The binder, a nanobody, covers a surface of helices, strands and loops on a NIPSNAP family protein from Rhodococcus.

Target sequence: MIYEIREYVAVPGKLSAIIDFFTNHTARMFKRYDMELISAGHTLIGEHSFGELVYTVRFANLAELENKWSQMLADPEWQQAFAAAESDGPLIRTMRRRVIDGSSIEEAP

Starting nanobody: EVQLVESGGGLVQAGGSLRLSCVASGINIKGLTLAWYRQPPGNERDWVATISPGGTFYADSVKGRFTVSRDNAKNTLYLQMNSLEPEDTATYYCWDLHWDIWGQGTLVTVSS

Folding the sequences together gives this model.
Amino acid sequence: MIYEIREYVAVPGKLSAIIDFFTNHTARMFKRYDMELISAGHTLIGEHSFGELVYTVRFANLAELENKWSQMLADPEWQQAFAAAESDGPLIRTMRRRVIDGSSIEEAP
Amino acid sequence: EVQLVESGGGLVQAGGSLRLSCVASGINIKGLTLAWYRQPPGNERDWVATISPGGTFYADSVKGRFTVSRDNAKNTLYLQMNSLEPEDTATYYCWDLHWDIWGQGTLVTVSS
Repeated sequence: MIYEIREYVAVPGKLSAIIDFFTNHTARMFKRYDMELISAGHTLIGEHSFGELVYTVRFANLAELENKWSQMLADPEWQQAFAAAESDGPLIRTMRRRVIDGSSIEEAP
Repeated sequence: EVQLVESGGGLVQAGGSLRLSCVASGINIKGLTLAWYRQPPGNERDWVATISPGGTFYADSVKGRFTVSRDNAKNTLYLQMNSLEPEDTATYYCWDLHWDIWGQGTLVTVSS
């Protein structure tokens, strides 16, 4: 299995809007497209404390990751929700992602 | 392979105009959030403009002078830069939010 970690640094004052968008729209889209959310939270201690949403999604492989994200991004309901959330300006200042291979650590058959 | 390739940079006199292009391949930019950043010589990379499903947004230093747009048919992001000032001298990068992909940059030099 592979895991994608996404770290979204909010525009100052927009963290609550990012959390609301995630809770009301993104998580629902993950269920619609069968994307397994492993964890989600905002950073309490560390770089970008109280200014960053972090979540992890699990996939079988890179092809599944790309296919499922591409379908979700093309969904008109998600696009309309994101447009509405940014009606007062952008929500996200910067983002970083990493995709890690858990196969050598998780278990042996 | 996903790539973003900037072009259109060059030398221009203050008060002049340039249009930058960012051609995407390997992704469809329709409905995505894309941005322009710039890195002045010896300085950090600064946000310039963003285009998203929610609209277009600009840094205060470029409002009214720069316009971000996209052509979905050509899979290309644009930055129209008018009334250029020497302080606009920088390497300009395009960035895709969702895939976290940067172009290699295009140099803009504004002479006084």

All structures and outcomes here come from computed predictions, with no affinity measured. Residues are numbered sequentially along each chain, without an antibody scheme. Each variant mutates the parent sequence, the best nanobody so far, and replaces it only where stated.

## Variant 1: K30->R

K30->R changes a CDR1 lysine that grazes target Q79. Predicted binding is essentially unchanged. Arginine also just brushes Q79, suggesting that either long, positive side chain serves here.

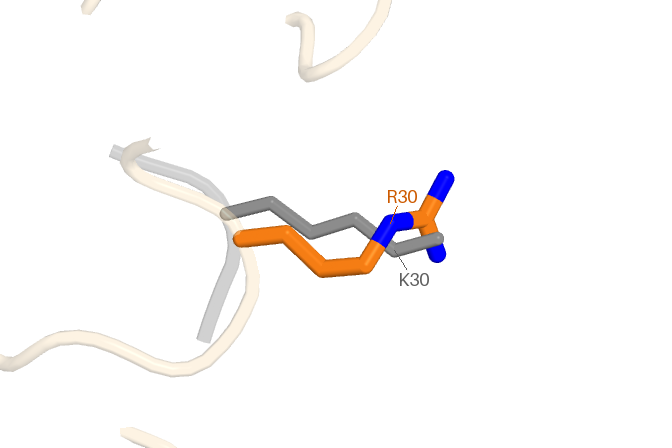
K30->R, with the old side chain gray and the new orange; target residues, blue in other close-ups, are too distant to appear. The close-ups each come from a single predicted structure, whose polar contacts are dashed; the text counts only contacts that most of the models share.

## Variant 2: G31->N, H98->I, D100->F

In CDR1, G31 skims target Q79. In CDR3, H98 contacts target W69 and L73 and hydrogen-bonds to R6 through both backbone and side chain, while D100 rests on target M95 and R97. Mutating all three brings a large predicted loss. The model cannot place the binder reliably, so no single mutation can be blamed.

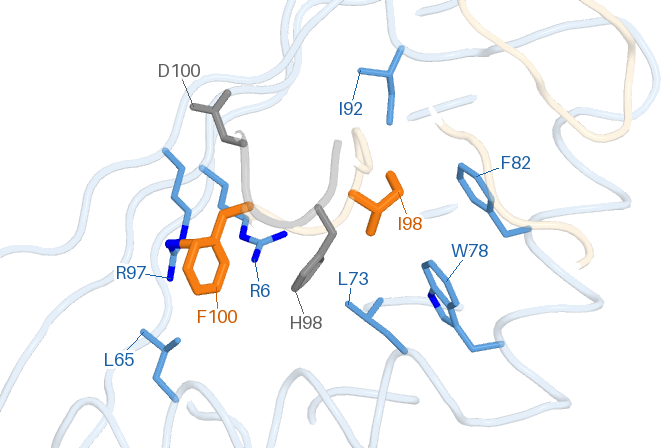
H98->I and D100->F, with target residues including R6, L73 and R97.

## Variant 3: L32->D, P53->L, L97->F

L32 in CDR1 touches target L73, P53 in CDR2 meets target F82 and A83, and L97 in CDR3 lies against target I92. The triple mutation comes out about level with the parent sequence.

D32 has no lasting contact, L53 adds target Q79, and F97 adds target Y8 and M95. The extra packing may offset what position 32 gives up.

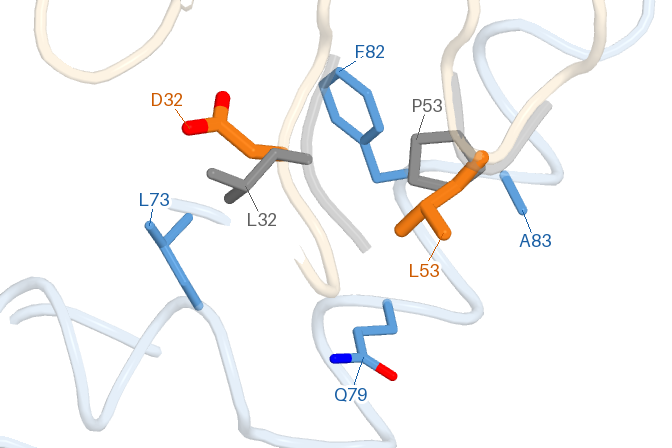
P53->L and L32->D beside target L73, Q79, F82 and A83.

## Variant 4: F57->Q

F57->Q removes a CDR2 ring that lies on target loop residues G89 and P90. The result is a predicted gain, and this becomes the parent sequence.

Glutamine still touches P90. Binder L32 reaches target W78, and the backbones of binder E1 and G54 hydrogen-bond to target E66 and E86 respectively, although binder Y37 loses its bond to the target R93 backbone. Removing the ring may let neighboring loops settle better.

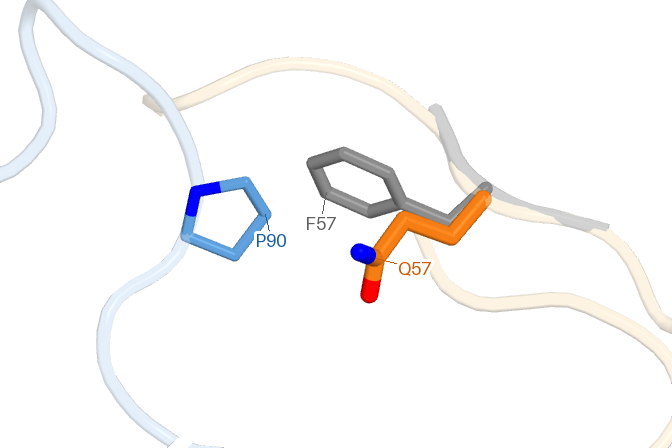
F57->Q at target P90, with the old binder overlaid on the new pose.

## Variant 5: I29->Y, L32->I, H98->F

I29 in CDR1 has no consistent contact, and L32 touches target W78. H98 sits against target L73, W78 and F82, its backbone bonded to R6. With all three mutations the nanobody is more likely to bind, by the model, and all are carried forward.

Y29 remains unengaged, while I32 adds target F82. F98 keeps the histidine's contacts and adds target Y8 and I92, and binder D100 gains a salt bridge to target R97. A nonpolar ring plausibly suits this hydrophobic patch, though its contribution is not isolated.

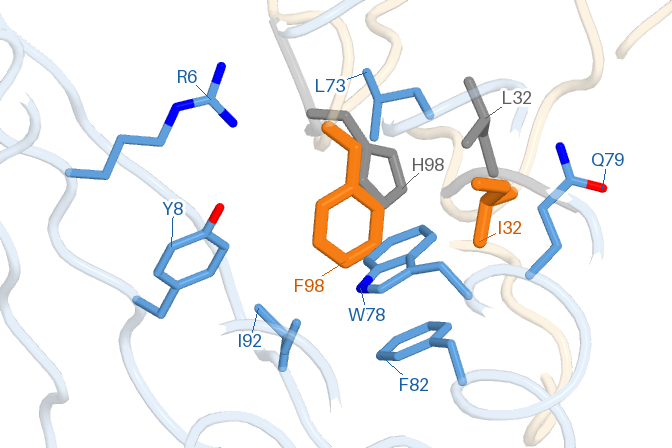
H98->F and L32->I among target R6, Y8, L73, W78, Q79, F82 and I92.

## Variant 6: S52->M, G54->D, F98->N

In CDR2, S52 and the G54 backbone hydrogen-bond to target E86, while in CDR3 F98 occupies the hydrophobic patch. The combination is much less likely to bind, by the model, and no dependable pose emerges. Removing serine's hydroxyl, placing an acid near E86 and losing the ring could each contribute.

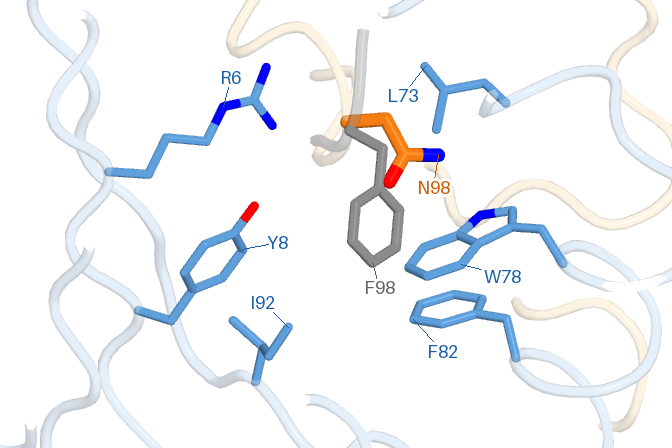
F98->N with target R6, Y8, L73, W78, F82 and I92.

## Variant 7: G54->M

G54->M adds a side chain where the binder backbone bonds to target E86. A large predicted loss follows. Methionine contacts target Q79, Q80 and A83, but the binder shifts: S52 loses target E86, and I32 leaves target W78 and F82. The original fit probably depends on glycine's small size or backbone freedom.

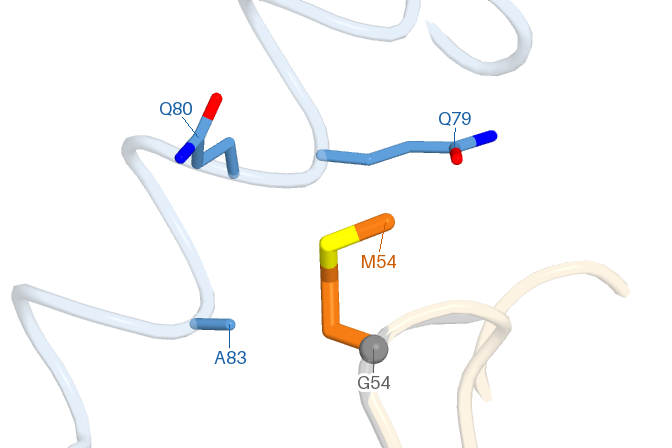
G54->M near target Q79, Q80 and A83, with the old binder overlaid on the new pose.

## Variant 8: P53->N, F98->Y, W99->L

P53 lies on target F82, A83 and E86, F98 in the hydrophobic patch, and its neighbor W99 on target S70 and L73. Together the mutations give a predicted loss.

N53 keeps target A83 and bonds to E86 through its backbone, but leaves F82. Y98 retains the phenylalanine's contacts, and L99 keeps only target L73. Reduced packing or a hydroxyl in nonpolar surroundings might be responsible.

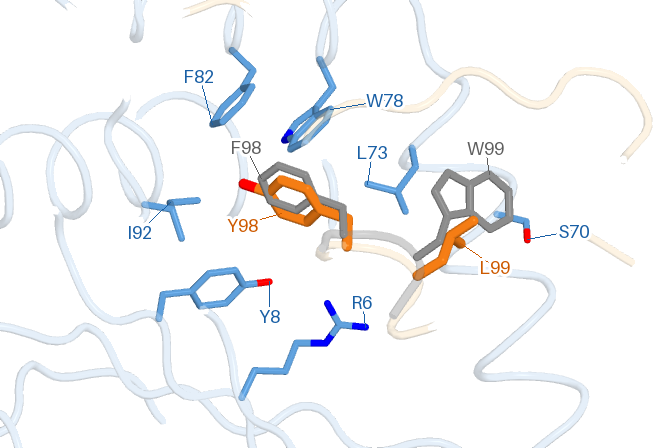
F98->Y and W99->L, with target residues including S70, L73, W78 and F82.

## Variant 9: S52->Y

S52->Y enlarges the residue that hydrogen-bonds to target E86. By the model, this variant is less likely to bind. Tyrosine still bonds to E86 and contacts target F82 and A83, but the pose moves, pulling binder I32 and P53 off F82. The ring seems to displace its neighbors.

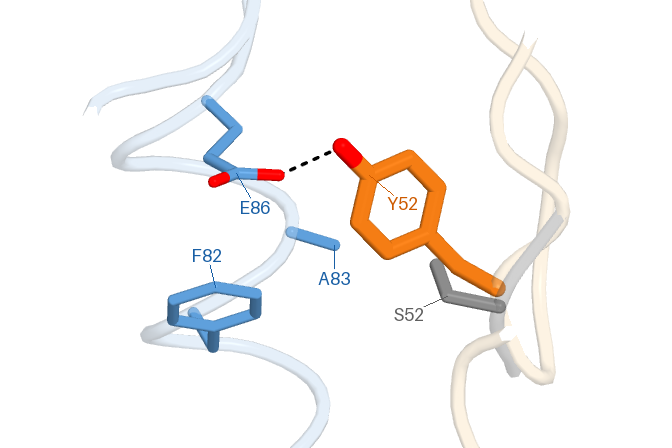
S52->Y against target F82, A83 and E86, with the old binder overlaid on the new pose.

## Variant 10: L97->R

L97->R replaces a leucine nestled among target Y8, I92, T94 and M95. The predicted loss is large. In a shifted pose, the arginine touches target F82 and I92 and forms a salt bridge with E86, which loses its bond to binder S52. The new charge pair apparently cannot repay the disrupted fit.

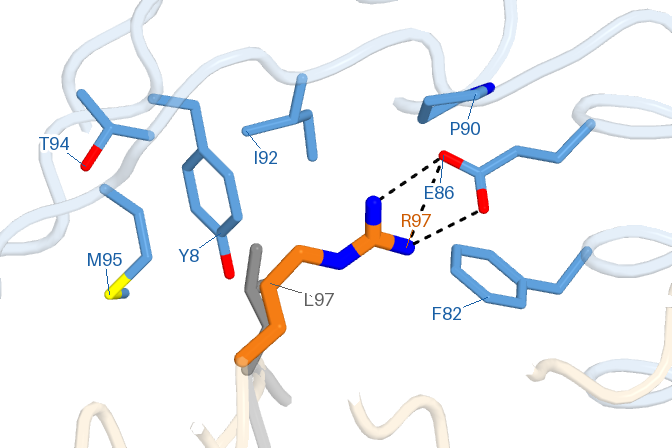
L97->R, with target residues including Y8, E86, I92 and M95.

## Variant 11: G54->Y

G54->Y puts a ring on the residue whose backbone meets target E86. The model makes binding far less likely. Tyrosine contacts target Q79, Q80 and A83 and hydrogen-bonds to the P76 backbone. As with methionine, however, the binder shifts, and its S52 and I32 lose their former partners, again suggesting too little room.

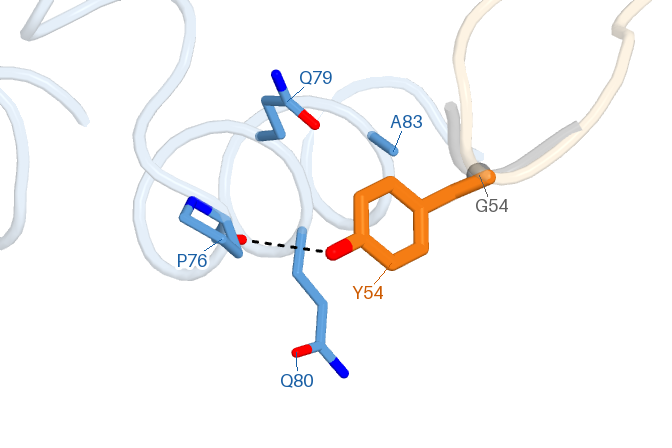
G54->Y near target P76, Q79, Q80 and A83, with the old binder overlaid on the new pose.

## Variant 12: P53->K

P53->K exchanges the proline resting on target helix residues F82, A83 and E86. The prediction hardly moves. Lysine preserves these contacts and adds a backbone hydrogen bond to E86, so proline's rigidity appears dispensable.

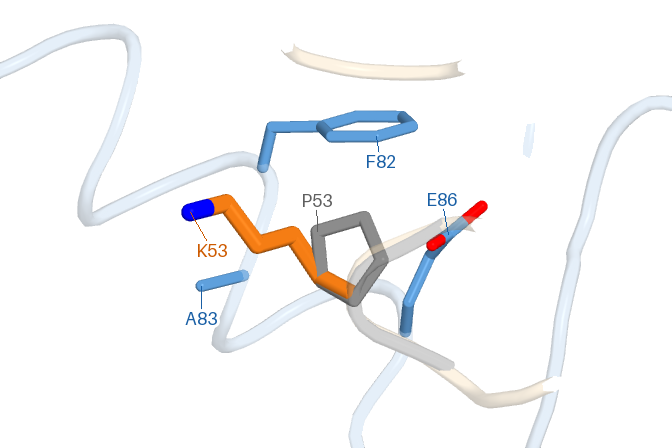
P53->K beside target F82, A83 and E86.

## Variant 13: Q57->K

In the parent sequence, Q57 touches target P90 and hydrogen-bonds to the I92 backbone. Q57->K yields neither a predicted gain nor a loss. Lysine keeps P90 without the bond, which may matter little or be offset by binder W99 reaching target E66 and W69.

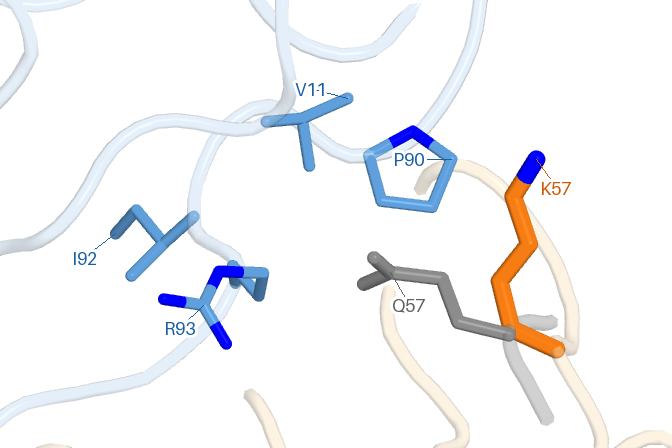
Q57->K with target V11, P90, I92 and R93.

## Variant 14: L97->D

L97->D places an acid where leucine contacts target Y8, I92, T94 and M95. This is a large predicted loss. Aspartate retains only M95, and binder I32 loses target W78 and F82. With both charges disfavored, the site probably needs nonpolar packing.

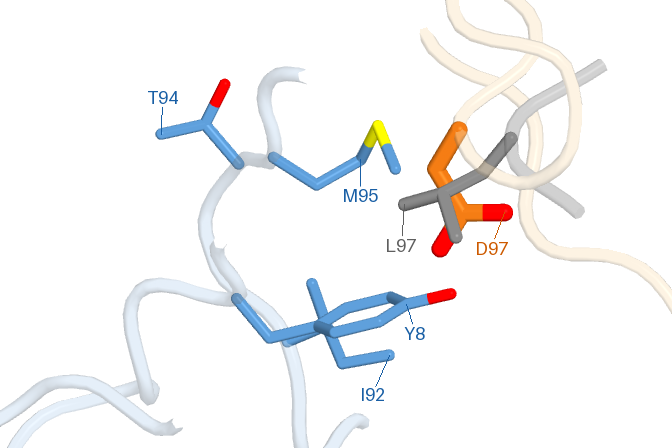
L97->D among target Y8, I92, T94 and M95.

## Variant 15: W99->H

W99->H shrinks the aromatic residue lying on target S70 and L73. The model gives a gain, and H99 joins the parent sequence. Histidine touches only L73, so the contacts do not explain the improvement.

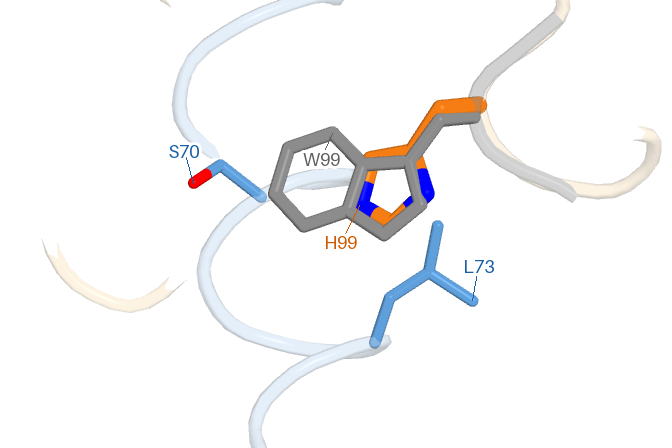
W99->H beside target S70 and L73.

## Variant 16: D100->Q

D100->Q neutralizes a residue that contacts target M95 and forms a salt bridge with target R97. Binding becomes much less likely, by the model. Glutamine touches both but lacks the bridge, and the pose shifts, taking binder I32 off target W78 and F82. The charge pair likely helps hold the nanobody in position.

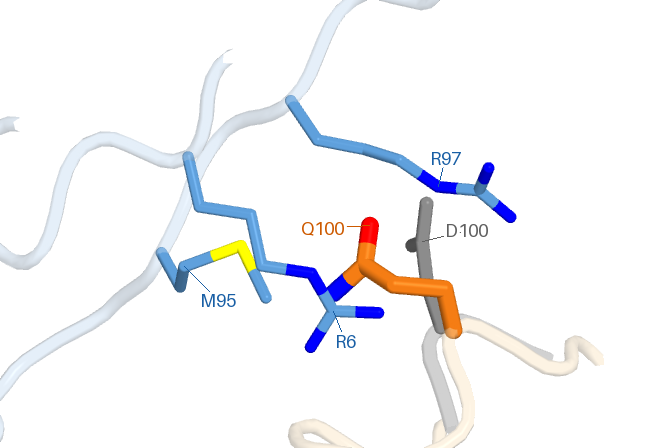
D100->Q with target R6, M95 and R97.

## Variant 17: L97->M

L97->M swaps one nonpolar side chain for another against target Y8, I92, T94 and M95. Predicted binding stays about the same, and leucine is retained. Methionine keeps all but Y8, consistent with a site that accepts different hydrophobic shapes.

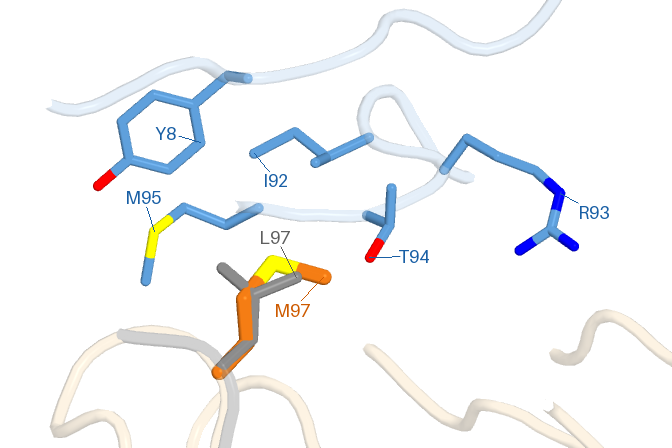
L97->M among target Y8, I92, R93, T94 and M95.

## What the target favors

The best design is variant 15, a large predicted gain over the start with a confidently modelled interface. It carries I29->Y, L32->I, F57->Q, H98->F and W99->H.

Final sequence: EVQLVESGGGLVQAGGSLRLSCVASGINYKGITLAWYRQPPGNERDWVATISPGGTQYADSVKGRFTVSRDNAKNTLYLQMNSLEPEDTATYYCWDLFHDIWGQGTLVTVSS

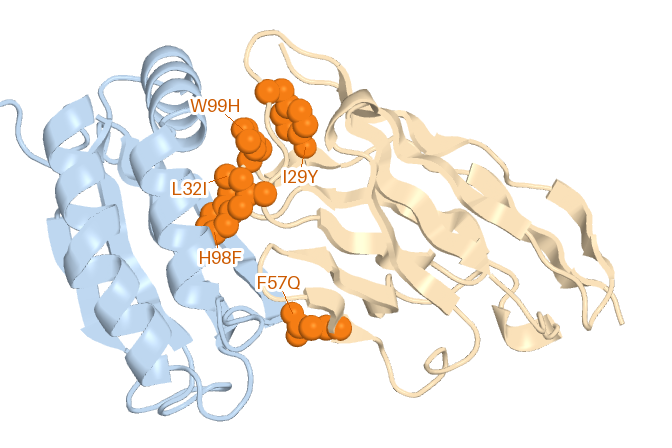
The final complex, with the target pale blue, the binder pale orange and mutated side chains as orange spheres.

The predictions favor a hydrophobic center. Binder F98 sits among target Y8, L73, W78, F82 and I92, with its backbone bonded to R6, and binder I32 also covers W78 and F82. These two arrive together with Y29, so their separate value is unknown. Binder position 97 suits leucine or methionine and fares badly with either charge.

Around that center, the model favors small binder residues, S52 and G54, bonding to target E86, and an acidic D100 paired with target R97. It prefers glutamine or lysine to phenylalanine at binder position 57 and histidine to tryptophan at 99, while 30 and 53 tolerate some change. It disfavors losing the charge at 100 and adding bulk at 52 or 54, even when the larger side chain makes new contacts of its own.